Designing a minibinder against a gamma-glutamylcyclotransferase family protein

The target is a gamma-glutamylcyclotransferase family protein from Bacillota.

Target sequence: MKQIFVYGSLRKGMYNYERYLKGKSRFVGYGYVKGCLYALKDAAYPALLDGDQDVFGEIYEIDEQVASAIDELEGCHKDALGEYYKARKIIRTTQGALLELEVYCFSLDYEKNAERLKAVIPHGDFVKYVKEEKKEAI

Starting binder sequence: RPPLKLTLKEQFILQDNAELVVRLYDYVNRAYGGKFSKIEAADLVIQAIIKVAKKYKGKLTPEEFARESLKKLEELIEEELNQ

In silico complex, binder last:
Amino acid sequence: MKQIFVYGSLRKGMYNYERYLKGKSRFVGYGYVKGCLYALKDAAYPALLDGDQDVFGEIYEIDEQVASAIDELEGCHKDALGEYYKARKIIRTTQGALLELEVYCFSLDYEKNAERLKAVIPHGDFVKYVKEEKKEAI
Amino acid sequence: RPPLKLTLKEQFILQDNAELVVRLYDYVNRAYGGKFSKIEAADLVIQAIIKVAKKYKGKLTPEEFARESLKKLEELIEEELNQ
């Protein structure tokens, strides 16, 4: 069992929560990671880059099978550059605790990834961003 | 099989049809239990709903949409099970 921090398509209300976490994980709580959260062009999943923004997310406890499936989803490779990479980062929980957790970060140098960036999400909350985009798409 | 990566429009389609997603997922698990992992079953359901939504572009009633989505799901399942 291990804990991960998720901020994008794996968050509750997004399509990968249903596929990977619902019924197969334990919700631990909410928190923030320092970074810079980008929307990707026409995508229901974002990119986390380095920065000083508070990026909002969710913490889940998962087993090794779920962890391996999510590594595959994110295109993580142990010895090669993939679409995302895993890094251990400090998460500040909403109760004020500090945890060191795995986070999936965007590999800016991978293929055409740099060209996929659309815009910074200024409030750092991807689920809120998706709700905003849905209202604008009426 | 590459991981499913959705556009924002596709995410909106699933949000608008959340109850149907659950019903079709339960159907696959009941009717084809042991044939698909939970991730594979979810992929088939999501693809079916999105394909029907794109094909009919909002012209179907909810009942018609559910019927067409189930029909499409059965087609995708048959393709997956056949070589």
């Amino acid at each position: 069992m291990k804990q991960i921090f998720v901020y994008g398509s794996l968050r509750k209300g997004m399509y990968n929560y249903e596929r990977y976490l619902k019924g197969k994980s334990r919700f631990v709580g909410y928190g923030y990671v320092k970074g810079c959260l980008y929307a990707l062009k026409d995508a229901a999943y974002p990119a986390l880059l380095d920065g000083d923004q508070d990026v909002f997310g969710e913490i889940y406890e998962i087993d090794e099978q779920v962890a391996s499936a999510i590594d595959e989803l994110e295109g993580c490779h142990k010895d090669a550059l993939g679409e995302y990479y895993k890094a251990r980062k400090i998460i500040r929980t909403t109760q004020g605790a500090l945890l060191e957790l795995e986070v999936y970060c965007f590999s800016l140098d991978y293929e055409k990834n740099a060209e996929r960036l659309k815009a910074v999400i200024p409030h750092g909350d991807f689920v809120k961003y998706v709700k905003e985009e849905k209202k604008e798409a009426i | 099989r590459p991981p499913l990566k959705l556009t924002l429009k596709e995410q909106f389609i699933l949000q608008d049809n959340a109850e149907l997603v659950v019903r079709l997922y339960d159907y696959v698990n009941r009717a084809y239990g042991g044939k698909f992992s939970k991730i594979e079953a979810a992929d088939l359901v999501i693809q079916a709903i999105i394909k029907v939504a794109k094909k009919y572009k909002g012209k179907l009633t909810p009942e018609e949409f559910a019927r067409e989505s189930l029909k499409k799901l059965e087609e995708l399942i048959e393709e997956e099970l056949n070589q």

Every structure and outcome here reflects how a prediction model sees the interface, and none is a laboratory measurement.

1. The first mutant carries I46Y, in the binder's second helix, where Ile46 rests against the target's Arg19. It ranks far worse than the starting design, which remains the parent sequence. The model cannot place the mutant with confidence, so there are no contacts to explain why the larger, aromatic side chain fares badly in this background.

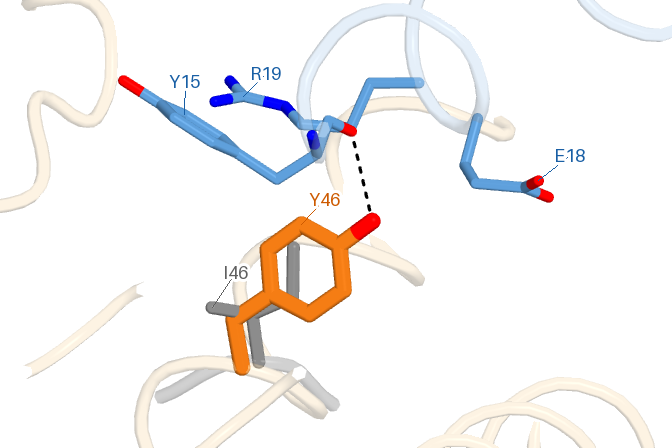
I46Y near target Tyr15, Glu18 and Arg19, with the old side chain in gray, the new one in orange and the target's residues in blue. Only one of the repeated predictions is pictured each time, with dashes for its possible hydrogen bonds; only those that persist from model to model count as bonds in the text.

2. D43E lengthens an acidic side chain on the same helix, where Asp43 forms a salt bridge with target Arg19. The modelled interaction gets much weaker, and no reliable binding arrangement emerges. Since the charge is unchanged, the length or geometry of the side chain probably matters here.

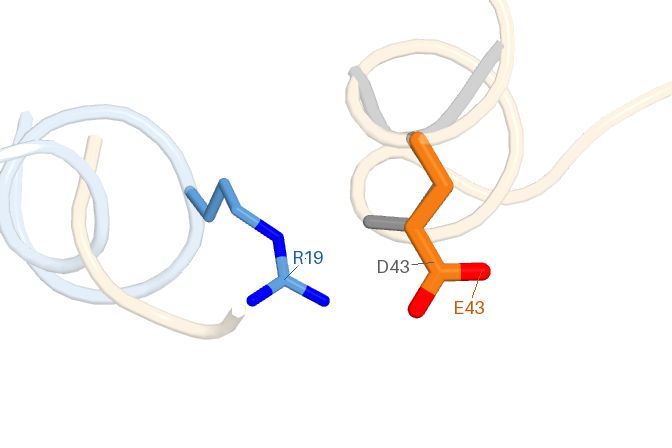
D43E beside target Arg19, with the mutant laid onto the parent's pose.

3. In the binder's first helix, D16Q puts a neutral amide in place of an aspartate that pairs with target Lys134. This mutant is expected to be a much weaker binder, and its position on the target is uncertain. Glutamine can form hydrogen bonds but cannot offset the lysine's charge, which makes the missing salt bridge a likely cause.

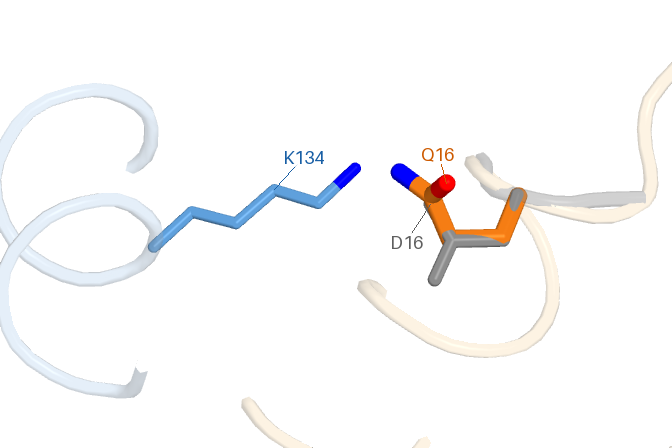
D16Q beside target Lys134, with the mutant superimposed on the parent's pose.

4. K5D reverses a charge in the binder's N-terminal loop, where Lys5 lies against target Tyr45 and forms a salt bridge with Glu83. The mutant ranks far worse, with no dependable model of the complex. Aspartate is probably too short to cover the tyrosine, and it may also repel the glutamate.

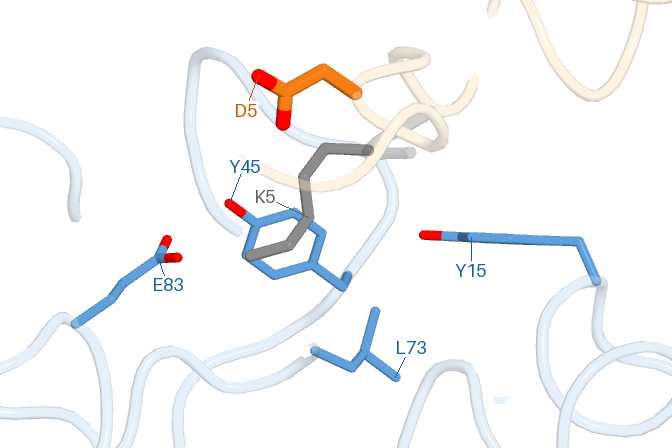
K5D among target Tyr15, Tyr45, Leu73 and Glu83.

5. K38Q changes a lysine in the binder's second helix that only grazes target Lys24. The modelled interaction gets stronger, and this mutant becomes the parent sequence. Gln38 settles against target Lys24 and hydrogen bonds to the backbone of Glu18 and Lys22. Elsewhere, binder Leu4 gains a backbone hydrogen bond to target Tyr15, and binder Ile39 meets target Arg19. The amide seems well suited to this stretch of backbone, and removing a positive charge from beside the target's lysines may help too.

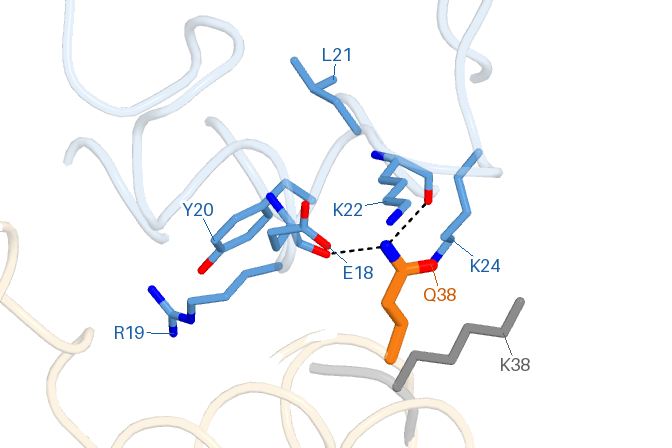
K38Q alongside target Glu18, Arg19, Tyr20, Leu21, Lys22 and Lys24.

6. Q38N keeps that amide but shortens the side chain that carries it to the backbone of target Glu18 and Lys22. The result ranks worse than the new parent sequence, so Gln38 stays. Asn38 still touches target Lys24, but the hydrogen bonds are gone, which suggests that asparagine lacks the reach.

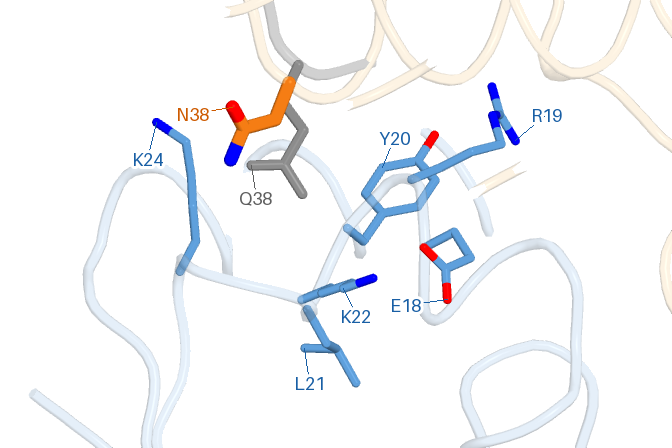
Q38N with the target segment from Glu18 to Lys22, and Lys24.

7. L8W enlarges a leucine in the binder's first helix that nestles against target Ala43, Ala44 and Glu133. A much weaker binder is expected, and the model settles on no convincing placement. The likely trouble is size, as a space that fits leucine may not take a rigid indole ring.

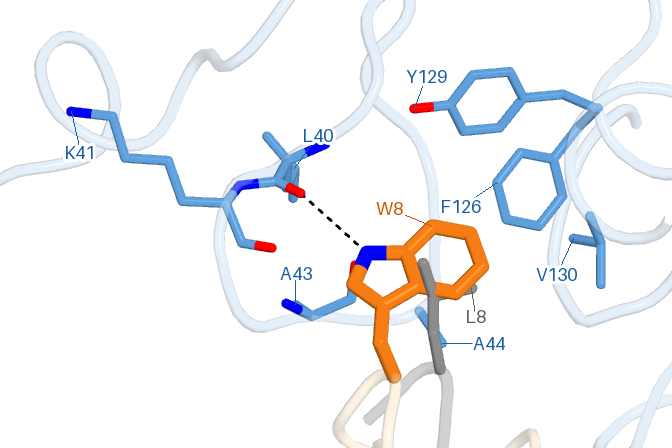
L8W surrounded by target residues including Ala43, Ala44, Phe126, Tyr129 and Val130.

8. A42W puts a tryptophan in the binder's second helix, replacing an alanine in contact with target Arg19. This mutant ranks better and takes over as the parent sequence, with K38Q retained. Trp42 lies against target Glu18 and Arg19 and hydrogen bonds to the Glu18 backbone. Binder Leu8 also picks up contact with target Val130, while binder Leu4 loses its backbone hydrogen bond to target Tyr15. The indole probably helps by covering the aliphatic parts of these long, charged side chains while its NH serves as a donor.

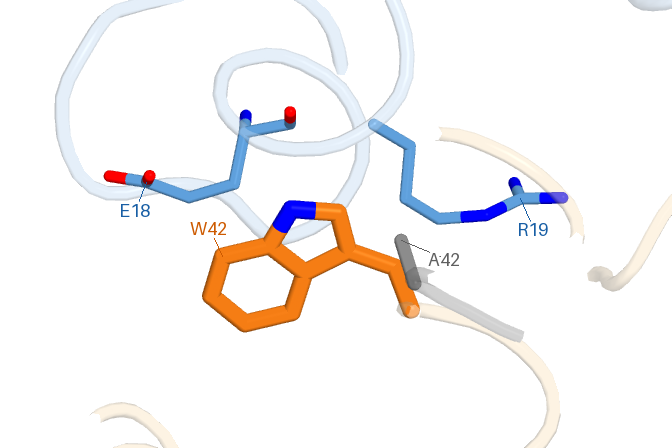
A42W next to target Glu18 and Arg19.

9. Q38W brings another tryptophan to the same helix, in place of the glutamine that touches target Lys24 and bonds to the backbone of Glu18 and Lys22. The modelled interaction gets weaker, and the substitution is dropped. Trp38 keeps only the contact with target Lys24, much as asparagine does. Extra bulk apparently does not make up for well-placed hydrogen bonds at this position.

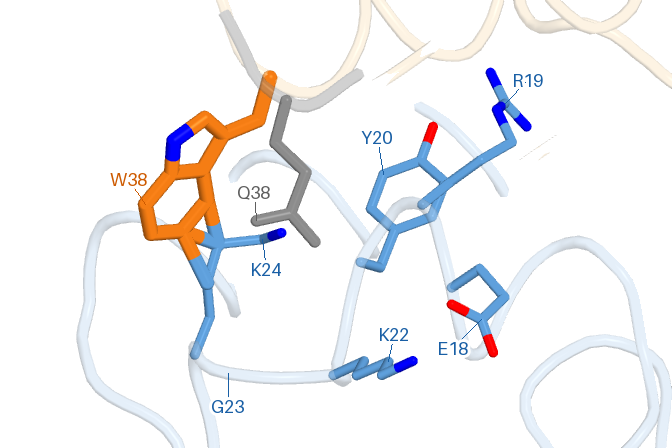
Q38W near target Glu18, Arg19, Tyr20, Lys22, Gly23 and Lys24.

10. W42D exchanges the binder's ring over target Glu18 and Arg19 for a small acidic group. The mutant ranks far worse and cannot be positioned reliably, so Trp42 remains. An aspartate might in principle pair with the arginine, but it gives up the indole's surface and hydrogen bond donor, and it may be repelled by target Glu18.

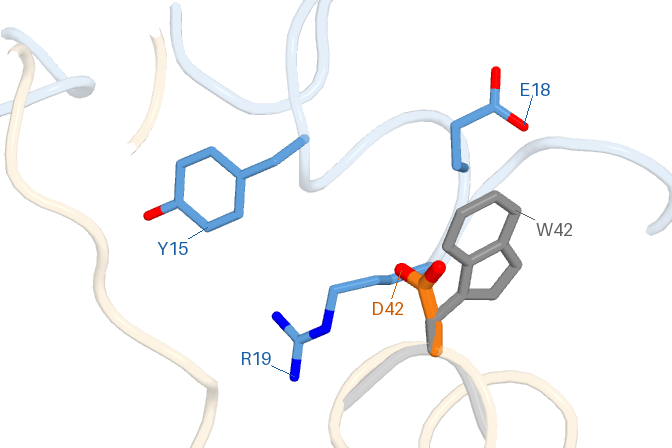
W42D laid onto the parent's pose, with target Tyr15, Glu18 and Arg19.

11. D43N removes the charge from the binder aspartate that pairs with target Arg19, while roughly preserving its shape. The mutant is expected to bind much more weakly, and the prediction gives no trustworthy arrangement. Taken with D43E, this suggests that both the negative charge and the short side chain matter in these parent sequences.

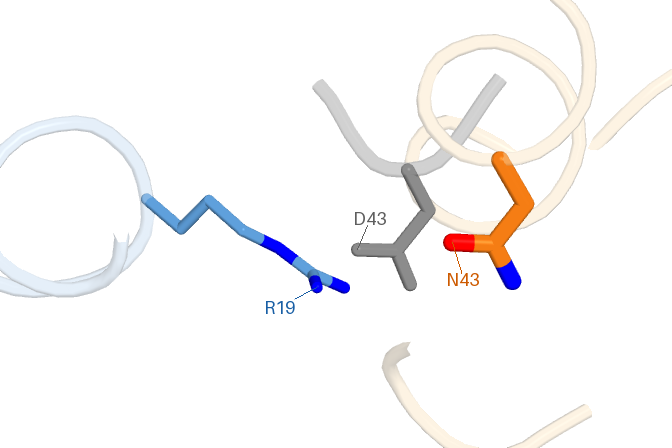
D43N next to target Arg19.

12. L8H places a polar ring where the binder's leucine now contacts target Ala43, Ala44, Val130 and Glu133. The modelled interaction gets far weaker. His8 stays against the alanines, hydrogen bonds to the backbone of target Ala43 and reaches Phe126, but it leaves Val130 and Glu133. Nearby, binder Gln11 comes to rest on target Tyr15 but loses its hydrogen bond to that residue's backbone and its contact with Met14. Together with L8W, this points to a site that prefers a medium-sized aliphatic side chain, even over one that adds a hydrogen bond.

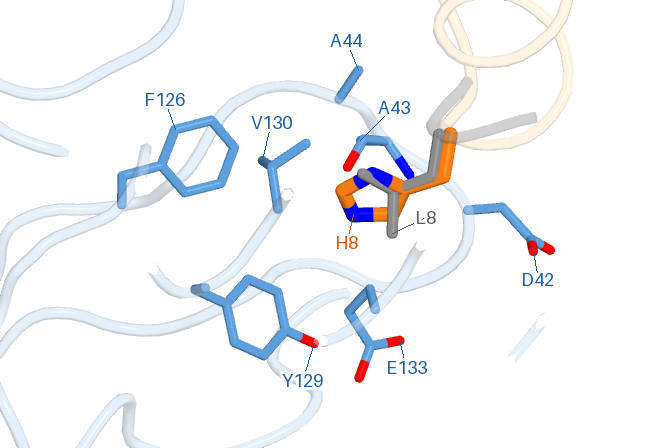
L8H among target Asp42, Ala43, Ala44, Phe126, Tyr129, Val130 and Glu133.

13. K5G strips away the binder side chain that runs along target Tyr45 and pairs with Glu83. It ranks far worse, leaving the parent sequence unchanged. Gly5 has no salt bridge and only a glancing contact with target Tyr45. Those losses probably explain the drop, in line with K5D, and glycine may also make the loop more flexible.

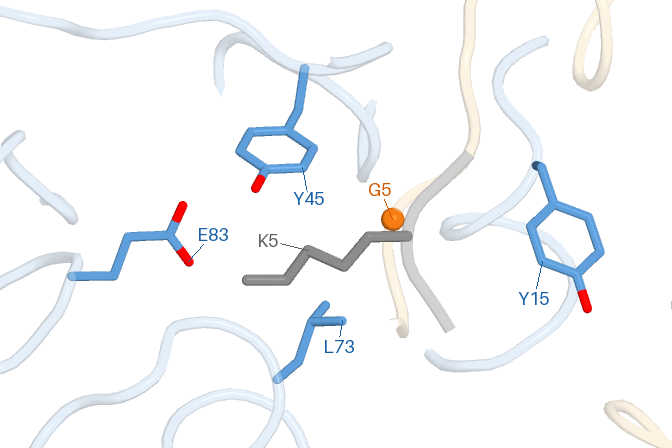
K5G with target Tyr15, Tyr45, Leu73 and Glu83.

14. This mutant combines K5R, V22E and I46Y. In the parent sequence, Lys5 contacts target Tyr45 and Glu83, Val22 in the first helix has no consistent target partner, and Ile46 leans on target Arg19. The combination is expected to be a stronger binder, and all three substitutions pass into the parent sequence. Arg5 preserves the lysine's contacts and adds a hydrogen bond to the backbone of target Leu73. Binder Glu22 forms a salt bridge with target Lys22, although it also sits near the like charge of target Glu18. Binder Tyr46 lies against target Tyr15 and Arg19 and hydrogen bonds to the Tyr15 backbone. Binder Leu4 now touches target Tyr15 and regains its backbone hydrogen bond there, while binder Asp43 loses its salt bridge to target Arg19. Any of the new contacts could contribute, so no single substitution can take the credit. I46Y alone ranks far worse in the starting design, which suggests that its effect depends on the surrounding sequence, perhaps including Trp42 one helical turn away.

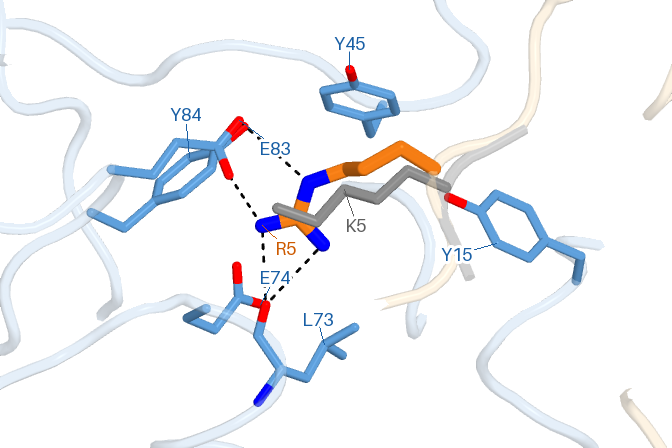
K5R among target Tyr15, Tyr45, Leu73, Glu74, Glu83 and Tyr84.

15. F12M swaps an aromatic ring for a flexible hydrophobic chain in the binder's first helix, where Phe12 sits against target Glu133 and Lys134. The ranking is essentially unchanged, and the parent sequence keeps Phe12. Met12 touches the same target residues, while binder Gln11 gains contact with target Tyr15 and binder Leu8 loses contact with target Ala43. Nonpolar surface seems to matter more here than aromatic character.

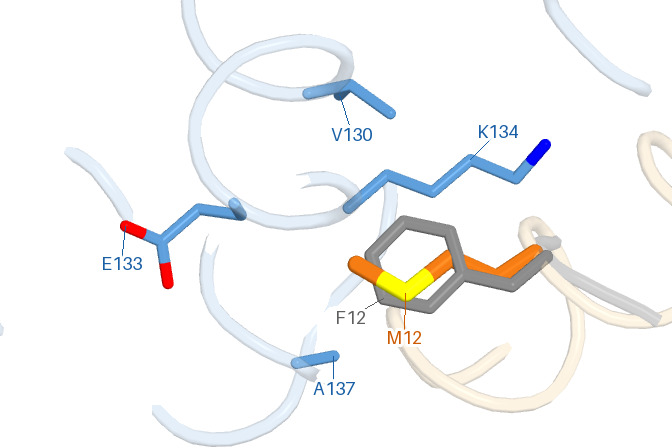
F12M near target Val130, Glu133, Lys134 and Ala137.

16. L4Y alters the binder's N-terminal loop, where Leu4 touches target Tyr15 and Arg19 and hydrogen bonds to Tyr15 through its backbone. The modelled interaction gets weaker, so Leu4 stays. Tyr4 retains the hydrogen bond and the contact with target Arg19, but its side chain trades Tyr15 for Leu73. Binder Arg5 also gains a salt bridge with target Glu74. The lost packing against target Tyr15 may outweigh these gains, though the contacts alone do not settle it.

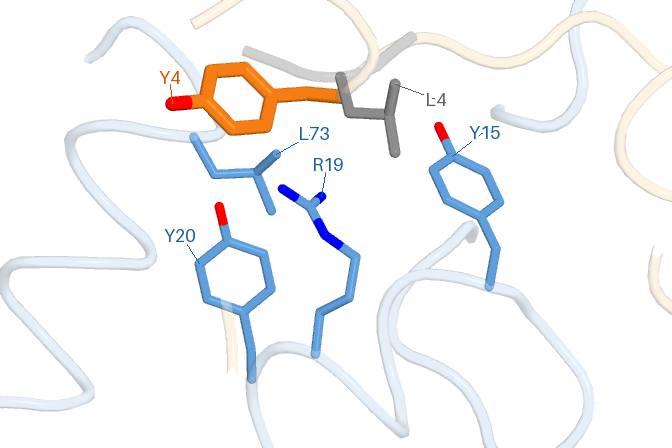
L4Y with target Tyr15, Arg19, Tyr20 and Leu73.

The best design of the series is mutant 14, which differs from the start by K5R, V22E, K38Q, A42W and I46Y. It ranks far better than the starting design, and its interface is predicted with confidence.

Final binder sequence: RPPLRLTLKEQFILQDNAELVERLYDYVNRAYGGKFSQIEAWDLVYQAIIKVAKKYKGKLTPEEFARESLKKLEELIEEELNQ

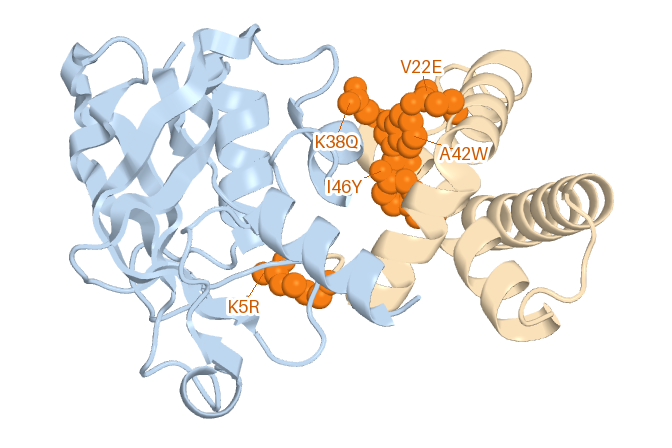
The whole final complex, with the target in pale blue, the binder in pale orange and the side chains that differ from the start as orange spheres.

The predictions favor a binder that engages this target through its N-terminal loop and its first two helices. In the loop, position 5 calls for a long, positive side chain that can lie along target Tyr45 and pair with Glu83, and position 4 does better with leucine than with tyrosine. Binder Pro3 contacts target Leu73, and binder Leu6 makes backbone hydrogen bonds to target Tyr15 and Ala44, though neither position is varied here.

In the first helix, the favored residues are leucine at 8, against target Ala43, Ala44, Val130 and Glu133, a hydrophobic residue such as phenylalanine or methionine at 12, and aspartate at 16, opposite target Lys134. Binder Gln11, also untested, hydrogen bonds to the backbone of target Gly13 and Tyr15.

In the second helix, the predictions favor glutamine at 38 to reach the backbone of target Glu18 and Lys22, and tryptophan at 42 to cover target Glu18 and Arg19. Aspartate ranks well above glutamate or asparagine at 43, even though its salt bridge is absent from the best design. Tyrosine at 46 is supported only in combination with the binder's Arg5 and Glu22.

The changes to avoid, by these predictions, are aspartate or glycine at binder position 5, bulky or polar rings at 8, neutral amides at 16 and 43, a small acid at 42, and side chains at 38 that give up the hydrogen bonds to the target's backbone.